Side-chain swaps in a minibinder against a Clostridium terminase

A tryptophan on a beta strand marks the binding site on the target, a terminase from Clostridium, shown here as what may be a single domain. Isoleucine and valine side chains extend this nonpolar surface, and charged residues lie nearby. All structures and binding effects described here were predicted by computation, and none was measured in a laboratory.

Target sequence: MKQHVFPDMQFWIKAGDEIFQLPVNPASYEVNAPTMNKTIKIMNFGELSIKGNRALRTWSFSSFFPKQQYNFLEFVPSEPYWYVDILEKARTDKEVCRCVITGTPLNLQCTVEDFKWGEQDGSRDVYFTISFKEWRPLAGCEVRI

Starting binder, 63 residues: MSEREEARELLKKLLKLYATGGGGSPEFWRLFDRFAEIMGSFRDPRARKALETLKEVLRLFAQ

Folding the sequences together gives this model.
């Protein structure tokens, strides 16, 4: 009997030729919808919680890519700059990525709008803040201009 | 290479193959089956949870 298990929250990104999980979950995230006054509601049983209007959502979060194998890590992370290189390339090249936060309705194609990263304190961990903007093909049209 | 290391390397290959459009190929399923076999051999319940979570994640990326 395996009922009532909510999926753990995990942060996954597809960028370029890679799919990876963030080794350390961000403490929080927030979704903004610039043309709507509401936040995105958590879905239940497939009910619509994200409208298909023309407003593109944005979201951001902060975490770090560990250099050390801390005991709270779920898996052995790749080198910190492996993640940085992928995300910086995605930002610079304006790649269409996909961001998935398991256990939430967030599963969106997106672009990296901002990516700040750096080392602190000498641990060689790389701390980062990343911002995404929803990407959609132009609704109801092809390239007109 | 230990089974833990093999599982990690298989996961990397699976994720990359999936990201590049190879999901559902014979190669993907062969690697997935080996990964699942290794994860099922661990006595840590987190290994079973990780396998089920990977299945869900891949389904979510199947856009």
């Amino acid at each position: 009997m395996k009922q009532h298990v909510f999926p753990d929250m995990q942060f996954w990104i597809k960028a370029g030729d890679e799919i990876f999980q963030l080794p350390v979950n961000p403490a929080s995230y927030e979704v903004n919808a610039p043309t709507m006054n509401k936040t995105i509601k958590i879905m239940n049983f497939g009910e619509l919680s994200i409208k298909g209007n023309r407003a593109l959502r944005t979201w951001s979060f902060s975490s770090f890519f560990p250099k050390q194998q801390y005991n709270f890590l779920e898996f052995v992370p790749s080198e910190p700059y492996w993640y940085v290189d992928i995300l910086e390339k995605a930002r610079t090249d304006k790649e269409v990525c996909r961001c998935v936060i398991t256990g939430t309705p967030l599963n969106l194609q997106c672009t990296v709008e901002d990516f700040k990263w750096g080392e602190q304190d000498g641990s060689r961990d790389v701390y980062f803040t990343i911002s995404f903007k929803e990407w959609r093909p132009l609704a109801g049209c092809e390239v007109r201009i | 290479m230990s089974e833990r290391e093999e599982a990690r390397e298989l996961l990397k290959k699976l994720l990359k193959l999936y990201a590049t459009g190879g999901g559902g190929s014979p190669e993907f399923w062969r690697l997935f089956d080996r990964f699942a076999e290794i994860m099922g051999s661990f006595r840590d319940p987190r290994a079973r949870k990780a396998l089920e979570t990977l299945k869900e994640v891949l389904r979510l990326f199947a856009q």

In the starting model, the binder's first helix placed Leu15 against target Trp12 and Ile19, and its third helix brought Val57, Leu60 and Phe61 onto the target's strands. Each candidate carried two swaps and was compared with the baseline, the best design up to that point.

Carrying lysine 12 to arginine and leucine 60 to histidine, the first candidate was predicted to bind far more weakly than the baseline. Binder Lys12 had only grazed target Ser78, whereas Leu60 had rested on target Val100 and made a backbone hydrogen bond to Asn107. No reliable binding arrangement emerged, plausibly because polar histidine suited the valine poorly.

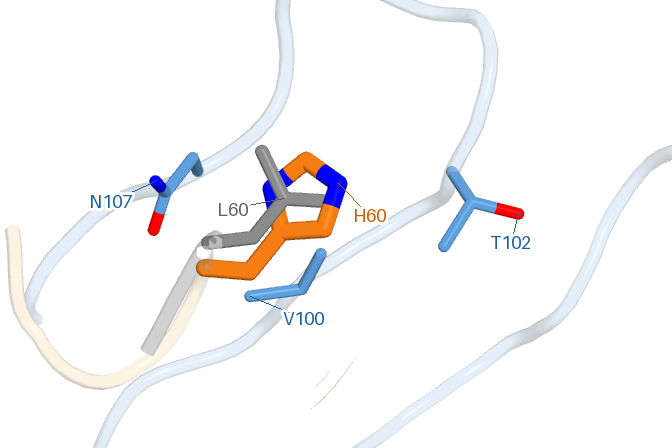
Leucine 60 to histidine, with the old side chain in gray, the new one in orange, and target Val100, Thr102 and Asn107 in blue. The close-ups each come from a single predicted structure, whose polar contacts are dashed; the text goes by what most predictions agree on, which may be fewer bonds.

Owing to arginine 8 to methionine and phenylalanine 61 to methionine, the modelled complex weakened greatly and its geometry became uncertain. Binder Arg8 had scarcely reached target Val76, but the Phe61 ring had nestled among target Trp12, Ile13, Lys14, Ile19, Arg98 and Val100. Methionine is also nonpolar, yet its flexible chain probably could not replace a broad, rigid ring.

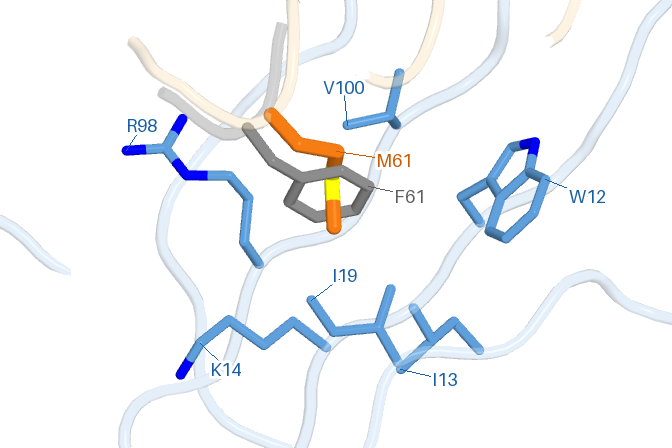
Phenylalanine 61 to methionine, among target Trp12, Ile13, Lys14, Ile19, Arg98 and Val100.

A candidate with threonine 20 to asparagine and leucine 60 to valine was built from the baseline. It was predicted to be much the weaker binder and could not be placed with confidence. Binder Thr20 had lain against target Asp17. Either swap could have been responsible, although the shorter valine may have fallen short of target Val100.

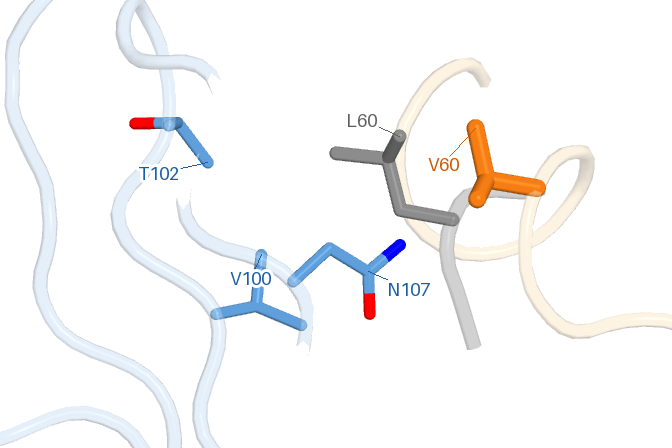
Leucine 60 to valine, overlaid on the earlier pose beside target Val100, Thr102 and Asn107.

With glutamate 9 to isoleucine and lysine 16 to arginine, the binder was expected to be stronger, and both swaps entered the baseline. Binder position 9 had no steady target contact before or after. Binder Arg16 kept the salt bridge to target Glu18, though not lysine's packing against it. The contacts did not explain the gain.

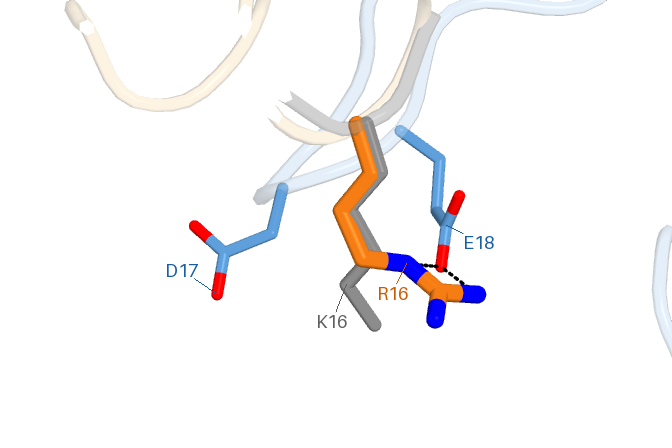
Lysine 16 to arginine, near target Asp17 and Glu18.

After alanine 50 to arginine and glutamate 56 to leucine, the computed complex strengthened, and this candidate became the baseline. Neither of these third-helix positions had engaged the target steadily. Binder Arg50 now formed a hydrogen bond to target Gln21 and leaned on Phe75, while binder Leu56 brushed target Thr102. Arginine's long chain and polar tip seemed to reach surface inaccessible to alanine, though either swap may have contributed.

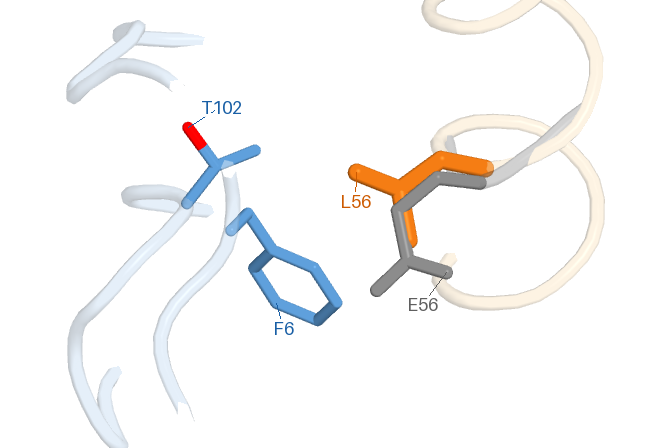
Glutamate 56 to leucine, near target Phe6 and Thr102.

The next candidate combined alanine 19 to isoleucine with valine 57 to isoleucine. Its predicted binding was far weaker. Binder residue 19 still met target Asp17, Glu18 and Ile19 and added Lys14, and binder residue 57 stayed on target Trp12. However, binder Leu15, Thr20 and Leu60 lost their packing against target Trp12, Asp17 and Val100, respectively. The added bulk may have propped the surfaces apart.

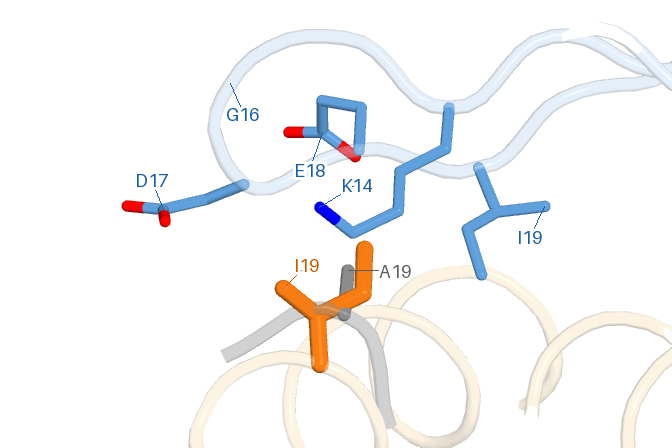
Alanine 19 to isoleucine, beside target Lys14, Gly16, Asp17, Glu18 and Ile19.

Bearing alanine 19 to leucine and phenylalanine 61 to asparagine, the binder was computed to be far weaker, with no dependable placement. Leucine may have crowded target Asp17 through Ile19, where alanine had fitted, while the small, polar asparagine probably left the ring's nonpolar seat unfilled.

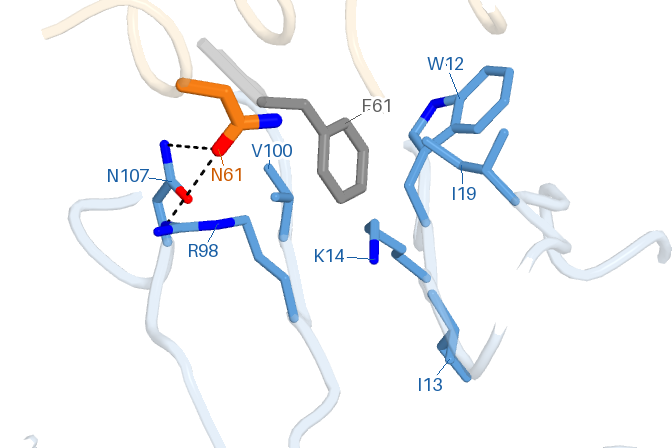
Phenylalanine 61 to asparagine, with target residues including Trp12, Ile19, Arg98 and Val100.

With phenylalanine 42 to leucine and phenylalanine 61 to methionine, the predicted complex weakened sharply and lacked a well-defined arrangement. Binder Phe42, in the second helix, had made no steady target contact, though it might have supported the fold. Methionine 61 had now fared badly with different partners, which pointed to the loss of that position's ring.

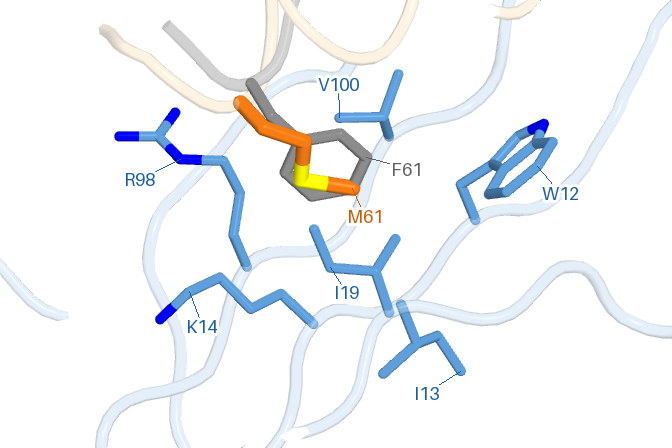
Phenylalanine 61 to methionine, with target residues including Trp12, Lys14, Ile19 and Val100.

Leucine 15 to glutamate and leucine 60 to alanine were then made together. This candidate was modelled as a far weaker binder, and its position on the target was unresolved. Glutamate would put a charge against nonpolar target Trp12 and Ile19, and alanine would remove most of the side chain covering target Val100. Either could have been costly.

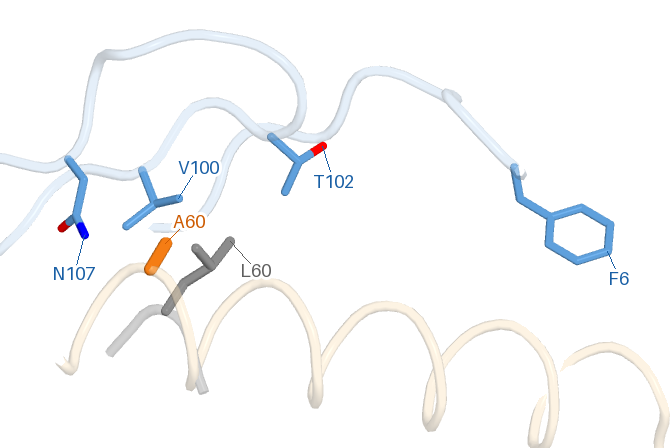
Leucine 60 to alanine, near target Phe6, Val100, Thr102 and Asn107.

Carrying arginine 16 to glutamate and alanine 19 to tyrosine, the binder had far lower predicted affinity, and no trustworthy pose was found. Reversing the charge at binder position 16 presumably turned attraction to target Glu18 into repulsion, and tyrosine may have been too large for alanine's space.

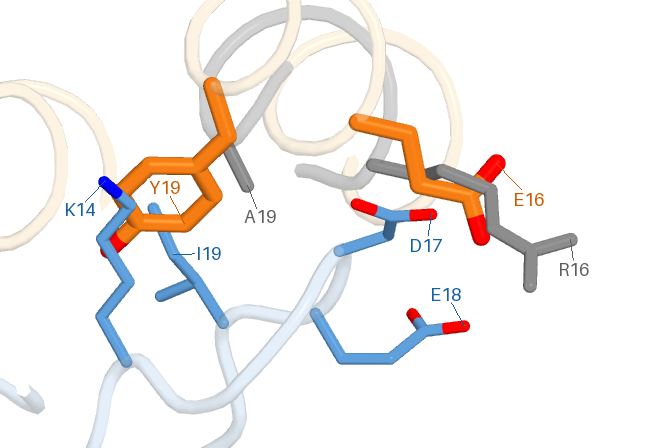
Arginine 16 to glutamate and alanine 19 to tyrosine, overlaid on the earlier pose beside target Lys14, Asp17, Glu18 and Ile19.

When arginine 8 to methionine and phenylalanine 61 to methionine recurred on the updated baseline, the modelled complex again weakened greatly. This time the contacts could be read. Binder Met8 lay against target Val76, as Arg8 did in the baseline. Binder Met61 kept the ring's neighbours except target Ile13, suggesting that touching much the same residues did not amount to filling the space between them.

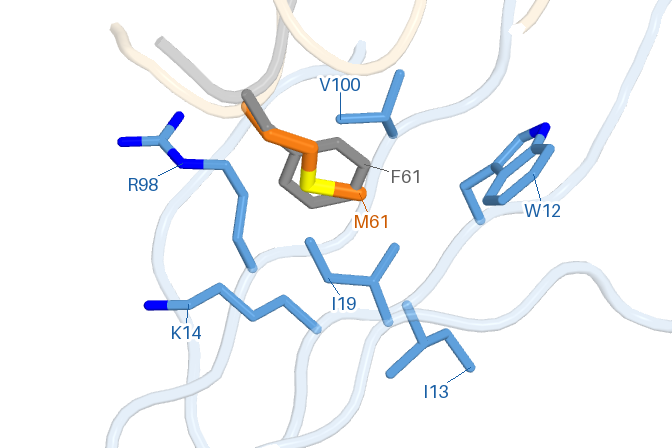
Phenylalanine 61 to methionine, beside target Trp12, Ile13, Lys14, Ile19, Arg98 and Val100.

Another candidate paired leucine 15 to valine with threonine 20 to arginine. It was expected to bind far more weakly and could not be positioned reliably. Valine is shorter than leucine and less suited to a helix, so it may have covered target Trp12 and Ile19 poorly. Any attraction between the new arginine and target Asp17 evidently did not compensate.

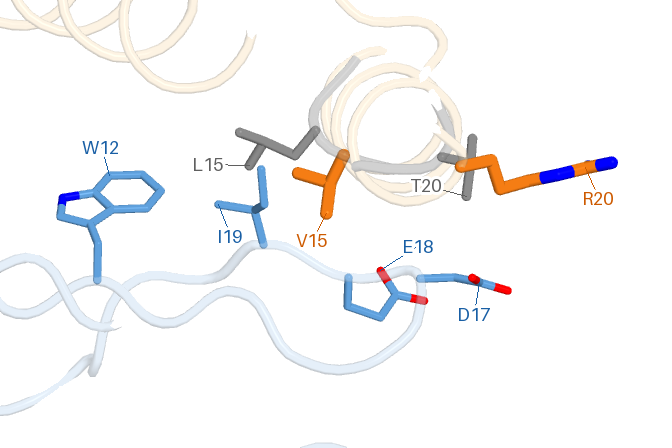
Leucine 15 to valine and threonine 20 to arginine, overlaid on the earlier pose beside target Trp12, Asp17, Glu18 and Ile19.

With leucine 11 to glutamate and glycine 22 to leucine, the binder was predicted to be stronger, and both swaps were kept. Neither position had touched the target steadily. Binder Glu11 now skimmed target Trp12, while Leu22, in a loop, still made no lasting contact. Elsewhere, binder Tyr18 regained its starting contact with target Ile19, and binder Arg50 settled against target Trp12. The benefit may therefore have been indirect, through a shift in how the helices sat.

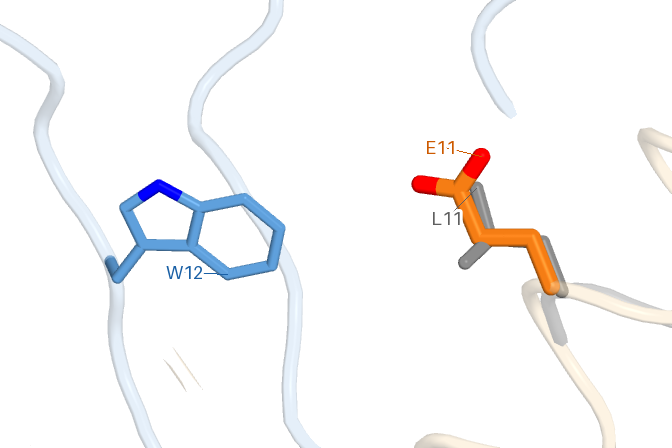
Leucine 11 to glutamate, near target Trp12.

Owing to threonine 20 to glutamine and arginine 50 to alanine, the computed complex became far weaker. Binder Gln20 still met target Asp17, and binder Ala19 gained a contact with target Lys14. Binder position 50, however, lost its hydrogen bond to target Gln21 and its packing against Trp12 and Phe75, making arginine's removal the likelier cause.

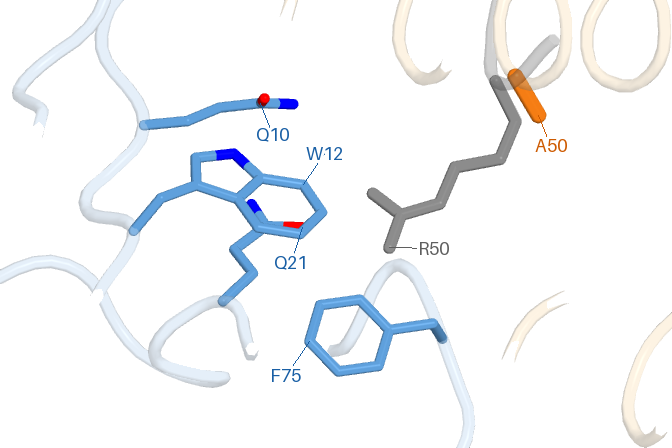
Arginine 50 to alanine, near target Gln10, Trp12, Gln21 and Phe75.

Leucine 15 to arginine and glutamine 63 to tyrosine were introduced into the baseline. The candidate was predicted to be far weaker, with no credible bound arrangement. The binder's terminal Gln63 had made a backbone hydrogen bond to target Arg98 and another hydrogen bond to Asn107. Tyrosine may have disturbed these, and a charged residue at binder position 15 probably suited target Trp12 and Ile19 poorly.

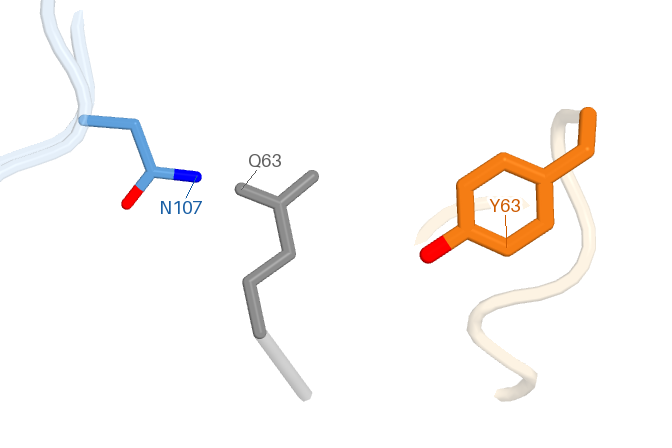
Glutamine 63 to tyrosine, overlaid on the earlier pose beside target Asn107.

Carrying leucine 15 to valine and arginine 50 to tyrosine, the binder was modelled as far weaker, and its placement was uncertain. Valine again shortened a nonpolar contact residue. Tyrosine can pack against aromatic rings, but may not have matched arginine's flexible reach across target Trp12, Phe75 and Gln21.

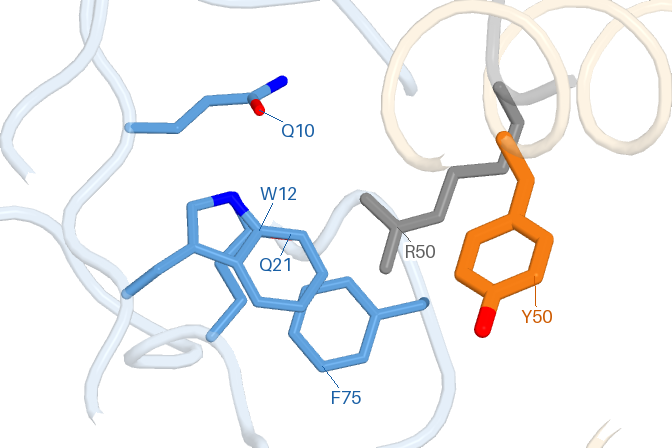
Arginine 50 to tyrosine, near target Gln10, Trp12, Gln21 and Phe75.

The best design overall carried glutamate 9 to isoleucine, leucine 11 to glutamate, lysine 16 to arginine, glycine 22 to leucine, alanine 50 to arginine and glutamate 56 to leucine. It was predicted to bind far better than the starting design, with a confidently modelled interface.

Final binder: MSEREEARILEKKLLRLYATGLGGSPEFWRLFDRFAEIMGSFRDPRARKRLETLKLVLRLFAQ

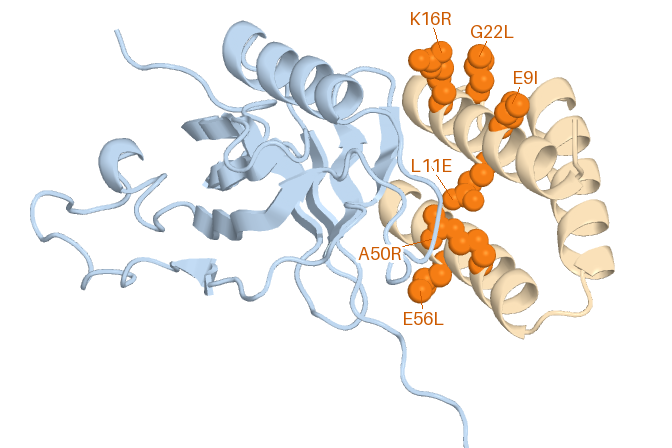
The whole final complex, with the target in pale blue, the binder in pale orange and side chains that differ from the start as orange spheres.

The predictions favored a nonpolar centre on the binder: leucine at 15 against target Trp12 and Ile19, leucine at 60 against target Val100, and phenylalanine at 61 spanning those residues. Around it, they favored a small alanine at binder position 19, a positive charge at 16 facing target Glu18, and arginine at 50 reaching target Trp12, Gln21 and Phe75. They disfavored shorter or more polar side chains at binder positions 15 and 60, loss of the ring at 61, extra bulk at 19, a negative charge at 16 and replacement of Arg50. Because the swaps came in pairs, each of these preferences remains an inference.